Biochemist: The target is AF1514 family protein, from Bacteria, and the binder is a nanobody. Both chains are numbered sequentially as shown.
Target sequence: MQNILVSITGTELDFDSARGMAFSLAEKGNKDTSLVAWHDGIKQKHSPCCVRCELGGRPGWEVYGENHQGRLMIIFNDRQYVFIHT
Starting nanobody sequence: QVQLQESGGGLVQAGGSLRLSCTASGRTYDILSSGWFRQAPGKDREFVAAINIFGGITDNAGSVKGRFTISRDNAKNTVYLQMNSLKPEDTAVYYCAALVLTDEKTKRVELYWGQGTQVTVSS

Predicted starting complex, target first:
Amino acid sequence: MQNILVSITGTELDFDSARGMAFSLAEKGNKDTSLVAWHDGIKQKHSPCCVRCELGGRPGWEVYGENHQGRLMIIFNDRQYVFIHT
Amino acid sequence: QVQLQESGGGLVQAGGSLRLSCTASGRTYDILSSGWFRQAPGKDREFVAAINIFGGITDNAGSVKGRFTISRDNAKNTVYLQMNSLKPEDTAVYYCAALVLTDEKTKRVELYWGQGTQVTVSS
Repeated sequence: MQNILVSITGTELDFDSARGMAFSLAEKGNKDTSLVAWHDGIKQKHSPCCVRCELGGRPGWEVYGENHQGRLMIIFNDRQYVFIHT
Repeated sequence: QVQLQESGGGLVQAGGSLRLSCTASGRTYDILSSGWFRQAPGKDREFVAAINIFGGITDNAGSVKGRFTISRDNAKNTVYLQMNSLKPEDTAVYYCAALVLTDEKTKRVELYWGQGTQVTVSS
């Protein structure tokens, strides 16, 4: 799974804006890209909601994404938002 | 670097239409995605729509679904936002933005901004 680090300045980044940008980046290499996991570091929420909070010292949603065909991990502003795409 | 120049903003009556343009110059081959944000008075910038280099489109369906269309002319390095059925709540400064690959070795991406163009929709 490849990491993409996105730095956003000049605005307060919200979840919906980050999700849209992540989708645009993910489509570059896969037109049929799907969002398989995400983390909202501001509201402290993630998807899937039913995974363990931590697995082997890593967030459960991150491990889930790797194990469900995650191709890209798109990281905004030091993990303020994270999206895992196929 | 990449420079972004917006045009097409202005004053329009509710129910009317505008087309915004954003022309990119400089190192345009490093652009991965281009799009539009907007900022209403007293609010943070809101994502509107984006289009990637393959023509894939993402929009903010909750607020603009069916009314705004993003398109691209690669020959002109220009992205368009066609805004139809405008409402007073669409009043904002509209910013062109581009996701630019700034370091291929480390896979770093930065968001570049235009200066913004005012769109005002009157009742």
Every structure and every outcome we discuss is a computer's prediction, and no assay stands behind any of it. Trial 1 takes the parent, meaning the best design so far, and makes S33T + V109M. In the parent, S33 in CDR1 only grazes the target's S24. V109 in CDR3 pairs backbone to backbone with L5 and S7 and lays its side chain on V6. If both swaps were made, would binding to the target suffer?

Structural biologist: Yes, it is predicted to suffer, so the parent stays as it is. The model no longer settles on a placement for the complex, so there are no new contacts to read. Methionine is longer than valine and may fit poorly against V6, but the two swaps came together and neither can be blamed alone.

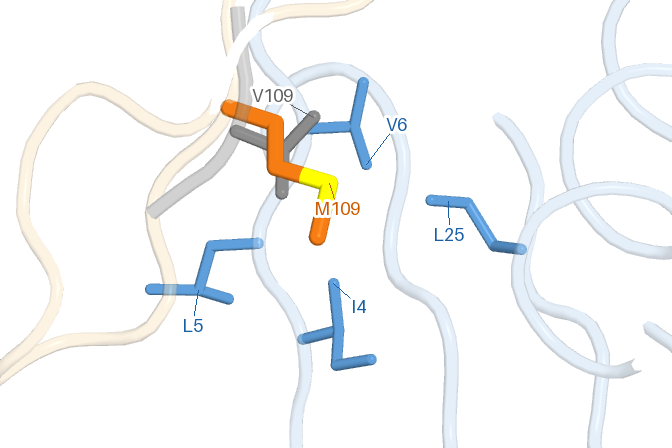
V109M in close-up, with the old side chain in gray, the new one in orange and target residues I4, L5, V6 and L25 in blue. These views use one predicted model apiece and draw its polar contacts as dashes; the description keeps to bonds found in a majority of the models.

Biochemist: Trial 2 is T58S + K107Q. T58 in CDR2 rests on G20 of the target. K107 in CDR3 lies against Q2 and pairs through its backbone with L5. Compare this variant with the parent: which is predicted to bind more tightly?

Structural biologist: The variant, so both swaps go into the parent. Q107 keeps the pairing with L5 and now touches I4 as well as Q2, while S58 has no lasting contact. D44 also gains a side-chain hydrogen bond to the backbone of E12. An uncharged polar side chain may simply suit Q2 better than lysine's charge, though the pair was never split.

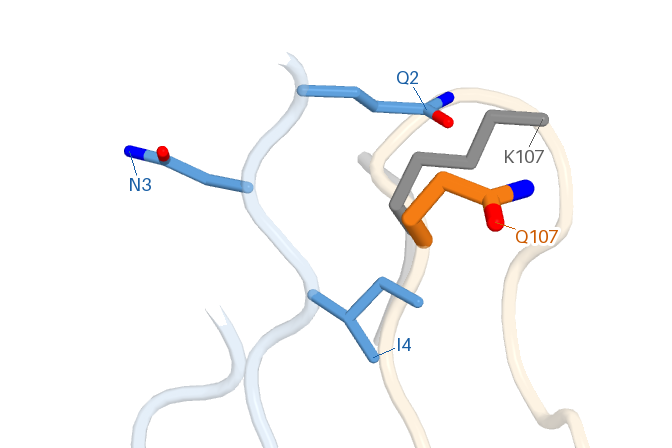
K107Q in close-up, with target residues Q2, N3 and I4.

Biochemist: Trial 3 is V109T + L111V, both in CDR3. V109 still pairs with L5 and S7 and covers V6. L111 pairs with S7 through its backbone and sits on I8. How would binding shift if the binder took on both?

Structural biologist: It would probably weaken, and by a lot, so the parent is unchanged. The predicted complex loses its definite placement. Threonine is about valine's size but more polar, and valine is shorter than leucine, so both swaps plausibly cost greasy contact with V6 and I8. Their shares can't be separated.

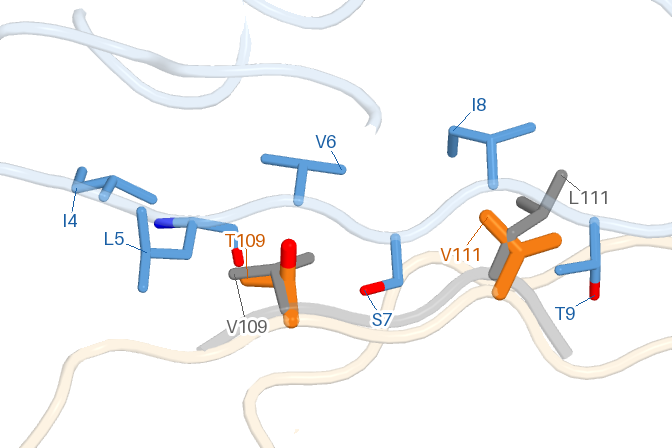
V109T + L111V laid onto the earlier design's pose, with target residues I4, L5, V6, S7, I8 and T9.

Biochemist: Trial 4 is Q107V alone. Q107 touches Q2 and I4 and pairs with L5. Is this a neutral change as far as binding goes?

Structural biologist: No, it's predicted to be strongly detrimental, and Q107 stays. Again no reliable placement emerges. Valine has no polar group to offer Q2, which is a likely part of the cost, and here a single swap carries the whole effect.

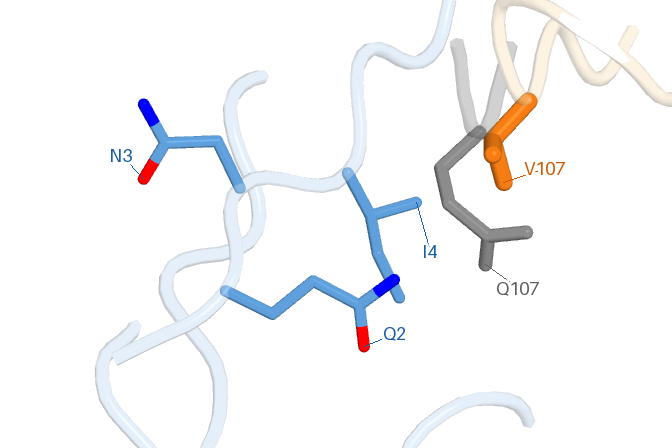
Q107V in close-up, with target residues Q2, N3 and I4.

Biochemist: Trial 5 is Q107R, at that same residue with the same contacts to Q2, I4 and L5. Would predicted binding suffer?

Structural biologist: Yes, plainly, so glutamine stays in the parent. R107 keeps the pairing with L5 and touches Q2 and N3, but loses I4. D44 also gives up its hydrogen bond to the backbone of E12. Neither Q2 nor N3 carries a negative charge to answer arginine's positive one, which may be why the longer side chain doesn't pay.

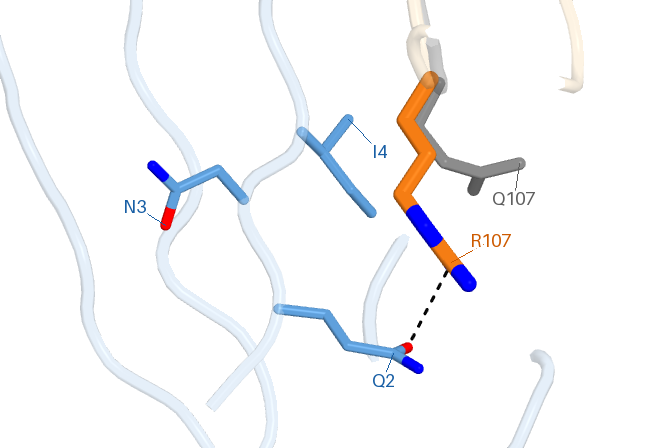
Q107R in close-up, with target residues Q2, N3 and I4.

Biochemist: Trial 6 is N52G. N52 in CDR2 makes a side-chain hydrogen bond to E27. Which is predicted to bind more tightly, the variant or the parent?

Structural biologist: The N52G variant, and G52 joins the parent. Glycine only grazes S24 and E27, but next door I53 now forms a backbone hydrogen bond to E27 and rests on K28. Removing a side chain may let the loop sit closer, so a neighbor's backbone takes over the contact with E27.

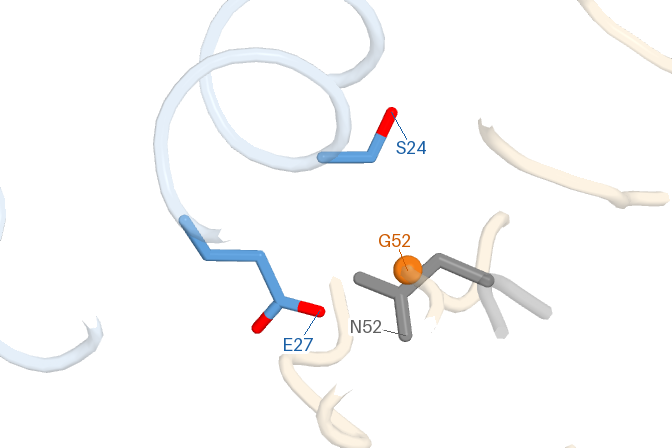
N52G in close-up, with target residues S24 and E27.

Biochemist: Trial 7 is S33I + V109A. S33 now hydrogen-bonds to S24, and V109 has its usual pairing with L5 and S7 and its contact with V6. How would binding shift with both swaps in place?

Structural biologist: It would likely weaken, so neither is kept. I33 touches M21, S24 and L25, and A109 keeps the backbone pairing but loses V6. D44 lets go of T11 and E12. Alanine is probably too small to cover V6, and isoleucine can't replace serine's hydrogen bond, but the blame can't be divided.

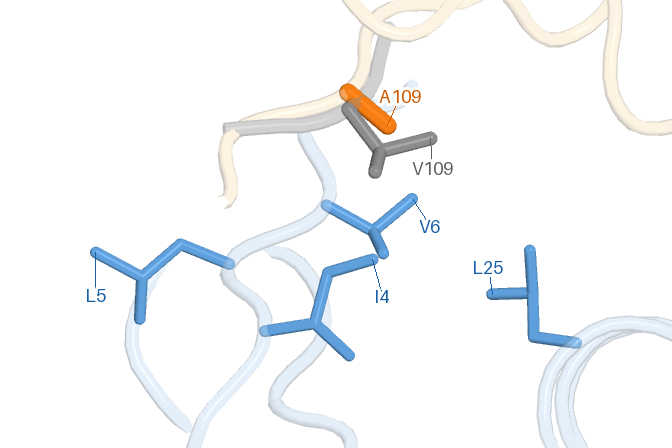
V109A in close-up, with target residues I4, L5, V6 and L25.

Biochemist: Trial 8 is G52R + F54K. G52 only grazes S24 and E27. F54 lies on E27 and K28 and hydrogen-bonds to E27 through its backbone. Is this pair neutral for binding?

Structural biologist: No, it's predicted to be detrimental, and the parent stands. R52 does form a salt bridge with E27 and a hydrogen bond to S24, yet K54 has no lasting contact, and S33 loses its bond to S24. A lysine near the target's K28 puts like charges together, a possible reason the new salt bridge isn't enough.

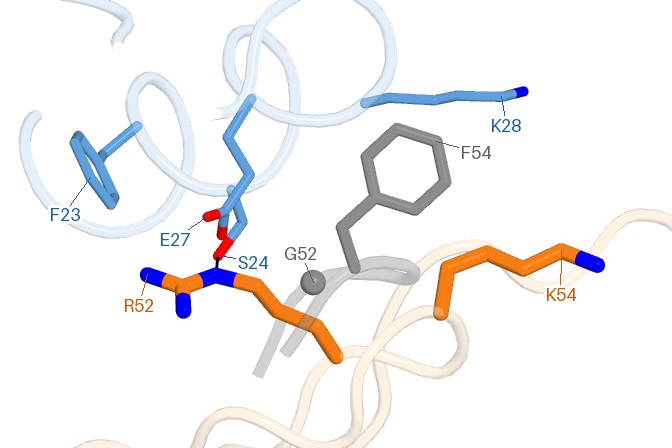
G52R + F54K in close-up, with target residues F23, S24, E27 and K28.

Biochemist: Trial 9 is L32M + S33Q, both in CDR1. L32 rests on L25 and K28, and S33 hydrogen-bonds to S24. Would binding suffer from these?

Structural biologist: No, it is predicted to hold steady, and with no gain the parent is kept. M32 covers the same two residues, as expected of another flexible, greasy side chain. Q33 touches S24 without the hydrogen bond, and D44 loses T11 and E12. The contacts alone would have suggested some loss.

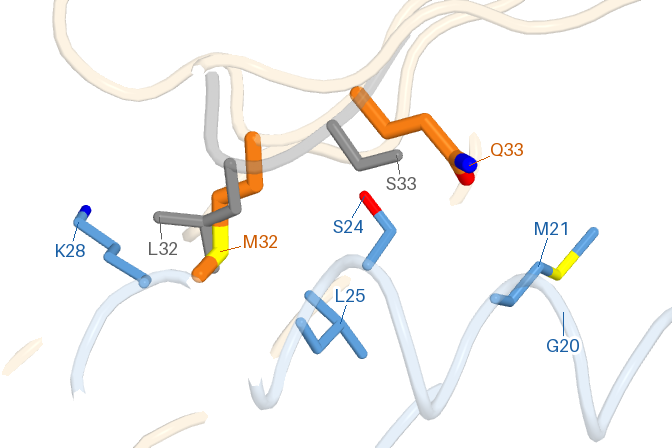
L32M + S33Q in close-up, with target residues G20, M21, S24, L25 and K28.

Biochemist: Trial 10 is F54M + R108F. F54 lies on E27 and K28, with its backbone bonded to E27. R108 in CDR3 sits against L5. Variant or parent: which is predicted to bind more tightly?

Structural biologist: The variant, and both swaps are carried forward. M54 keeps the backbone bond and touches E27 and K31, while F108 covers L5 and S7. I53 loses its own bond to E27. A greasy aromatic ring is a more natural partner for L5 than a charged arginine, though how much each swap contributes is unknown.

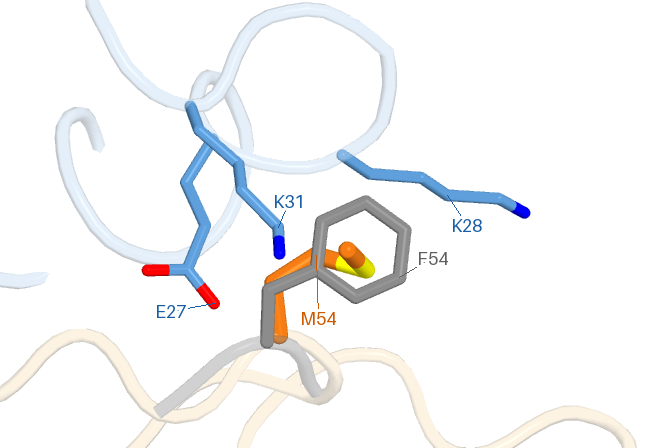
F54M in close-up, with target residues E27, K28 and K31.

Biochemist: Trial 11 is G55S. G55 in CDR2 makes a backbone hydrogen bond to E27. How would binding shift with serine there?

Structural biologist: It would probably weaken markedly, so G55 stays. S55 only grazes E27 and the backbone bond is gone. S33 also drops S24, and D44 drops T11 and E12. Even serine's small side chain may be too much for this turn.

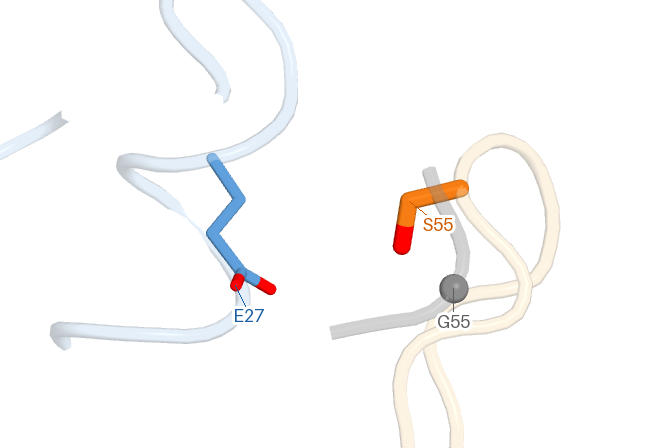
G55S in close-up, with target residue E27.

Biochemist: Trial 12 is I57W + F108V. I57 in CDR2 only grazes F23, and F108 rests on L5 and S7. Is the pair neutral?

Structural biologist: No, the prediction is strongly detrimental, and neither swap is kept. The complex has no dependable placement. Tryptophan is much bulkier than isoleucine, and valine covers less of L5 than phenylalanine; either could be at fault.

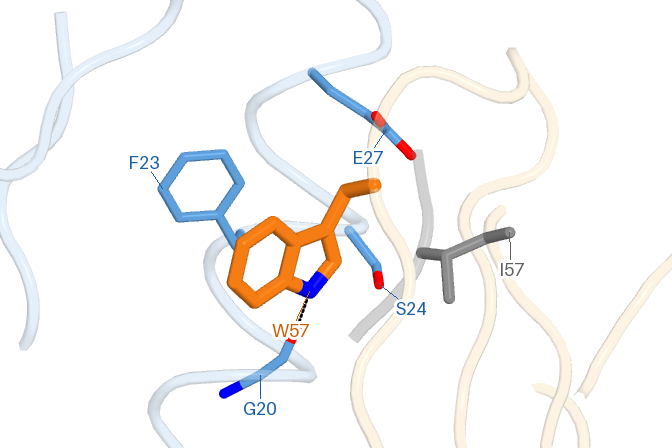
I57W in close-up, with target residues G20, F23, S24 and E27.

Biochemist: Trial 13 is G56P + L99V. G56 in CDR2 bonds to E27 through its backbone, and L99 in CDR3 sits on M21 and L25. Would binding suffer?

Structural biologist: Yes, badly, by prediction, so the parent holds. Once more the model finds no settled arrangement. Proline stiffens the backbone exactly where it meets E27, and valine is shorter than leucine. Both are plausible causes, and nothing here separates them.

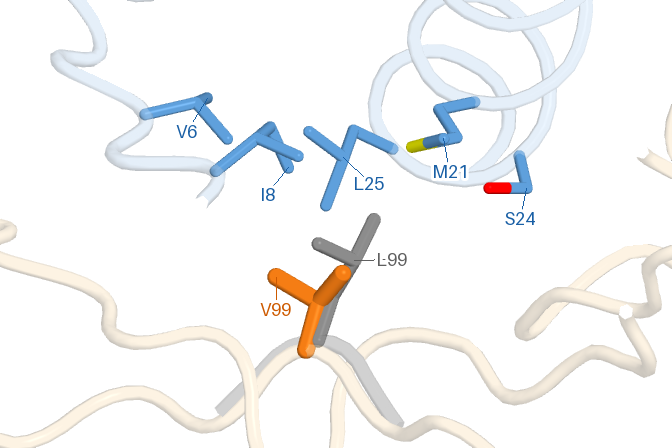
L99V laid onto the earlier design's pose, with target residues V6, I8, M21, S24 and L25.

Biochemist: Trial 14 is I53V + M54S. I53 rests on K28. M54 touches E27 and K31 and has its backbone bond to E27. Which is predicted to bind more tightly, variant or parent?

Structural biologist: The variant, so V53 and S54 enter the parent. V53 keeps K28 and gains a backbone bond to E27, while S54's backbone bonds to both E27 and K31. There are losses too: G55's bond to E27, S58's to G20 and Q107's contact with Q2. Smaller side chains may let this backbone approach the charged residues, but the swaps were not tested apart.

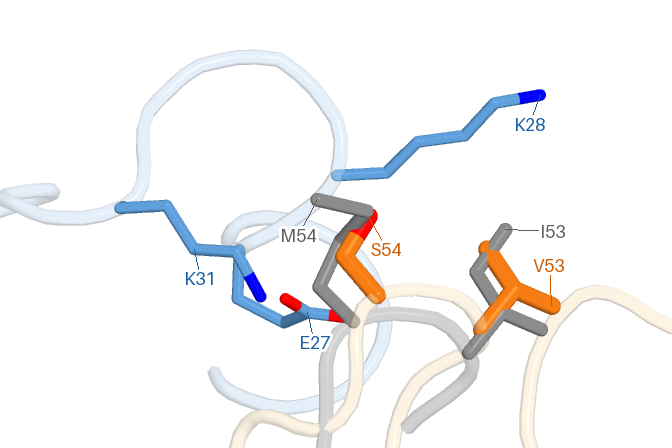
I53V + M54S in close-up, with target residues E27, K28 and K31.

Biochemist: Trial 15 is G55H + V109F. G55 now only grazes E27. V109 covers I4 and V6 and pairs with L5 and S7. How would binding shift?

Structural biologist: It would likely weaken a great deal, and the parent is unchanged. Yet H55 bonds to E27 through its backbone and touches K31, and F109 keeps its pairing and adds L25. L32 loses L25, and V53 loses K28. The contacts don't fully explain the drop; added bulk at both sites is one guess.

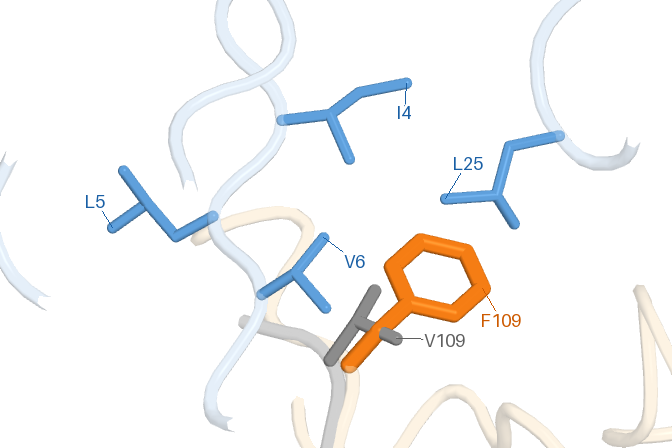
V109F in close-up, with target residues I4, L5, V6 and L25.

Biochemist: Trial 16 is T106Y + V109M. T106 in CDR3 only grazes L5, and V109 has the contacts just described. Is this neutral?

Structural biologist: No, it's predicted to be strongly detrimental, so both originals stay. Y106 merely brushes Q2 and I4. M109 keeps its partners and reaches L25, but L32 loses L25 and S33 loses its contact with S24. Larger CDR3 side chains may be crowding CDR1 out.

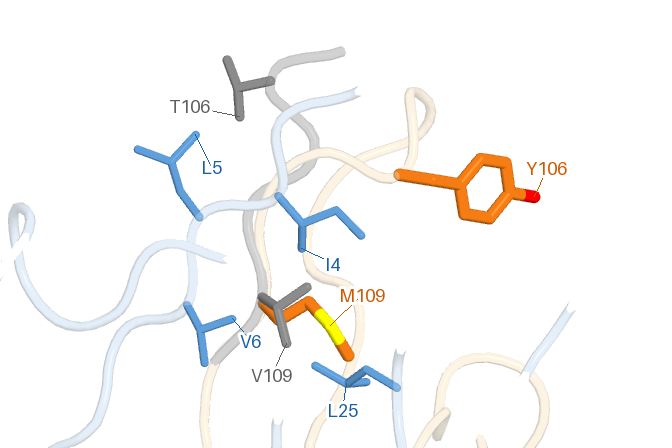
T106Y + V109M in close-up, with target residues I4, L5, V6 and L25.

Biochemist: Trial 17 is V109G alone, with V109 still on I4 and V6 and paired with L5 and S7. Would binding suffer?

Structural biologist: Yes, heavily, according to the model, and valine stays. G109 keeps the backbone pairing but has no side chain to cover I4 and V6. L99 also loses M21, and D44 loses E12. With only one swap made, the inference is cleaner: backbone pairing isn't enough without the side chain.

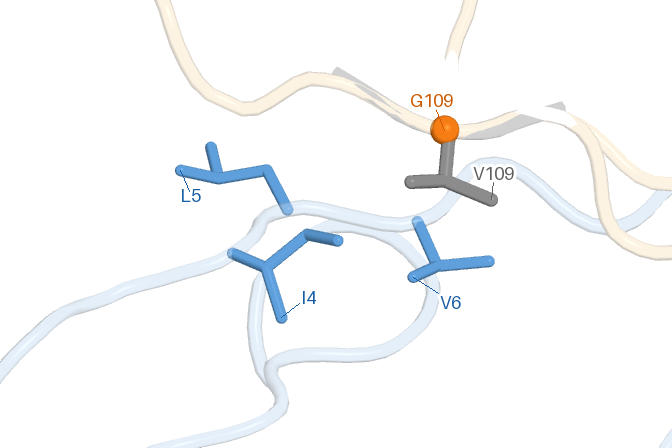
V109G in close-up, with target residues I4, L5 and V6.

Biochemist: Trial 18 is L32I + L111G. L32 rests on L25, while L111 pairs with S7 and sits on I8. Which is predicted to bind more tightly, variant or parent?

Structural biologist: The parent, by a wide margin, so it stands. I32 still touches L25 and G111 still pairs with S7, but I8 loses its leucine cover. That is the likeliest cost, though L32I can't be cleared.

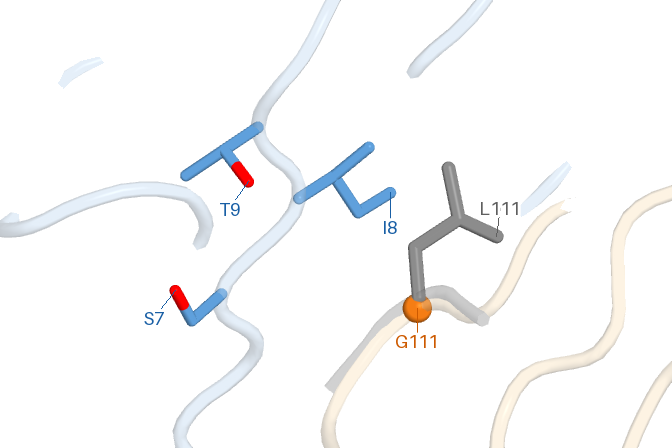
L111G in close-up, with target residues S7, I8 and T9.

Biochemist: That ends the trials. Which design is the overall best?

Structural biologist: The parent as trial 14 left it, carrying N52G, I53V, F54S, T58S, K107Q and R108F. It is predicted to bind far better than the starting nanobody.
Final nanobody sequence: QVQLQESGGGLVQAGGSLRLSCTASGRTYDILSSGWFRQAPGKDREFVAAIGVSGGISDNAGSVKGRFTISRDNAKNTVYLQMNSLKPEDTAVYYCAALVLTDEKTQFVELYWGQGTQVTVSS

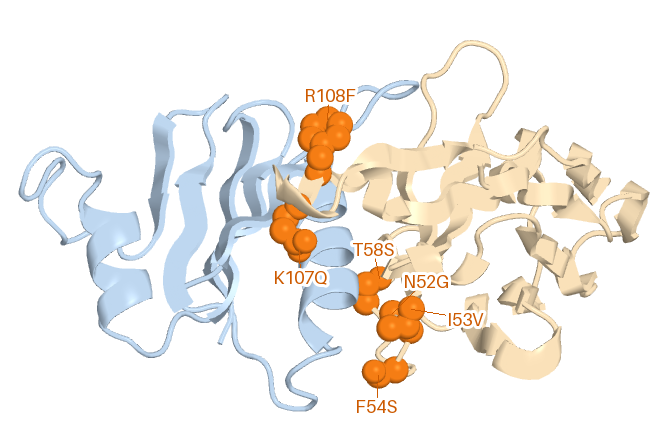
The whole final complex, with the target in pale blue, the binder in pale orange and the side chains that differ from the start as orange spheres.

Biochemist: So what does this target want from a binder?

Structural biologist: The predictions favor a CDR3 that pairs with the target's strand from L5 to S7 and also fills the greasy surface around it. Position 109 wants valine: glycine alone fails, and alanine, threonine, methionine and phenylalanine all sat in losing variants. Position 107 wants an uncharged polar glutamine, not valine or arginine. Leucine at 111 and phenylalanine at 108 look favorable over I8 and L5, as does leucine at 99 over M21 and L25, but those rest on paired swaps.

CDR2 should stay slim and meet E27 and K31 largely through its backbone. Glycine at 52 is supported by a single swap, and so is keeping glycine at 55. Valine at 53 and serine at 54 did well together. Avoid lysine at 54, near K28 and K31, and be wary of proline at 56 and tryptophan at 57, though each was tried only with a partner. In CDR1, position 32 wants a greasy side chain on L25, with leucine or methionine both acceptable, and serine at 33 is a sound default beside S24.

Above all, don't count contacts and stop there: a new salt bridge to E27 and extra reach to L25 both appeared in variants predicted to be worse.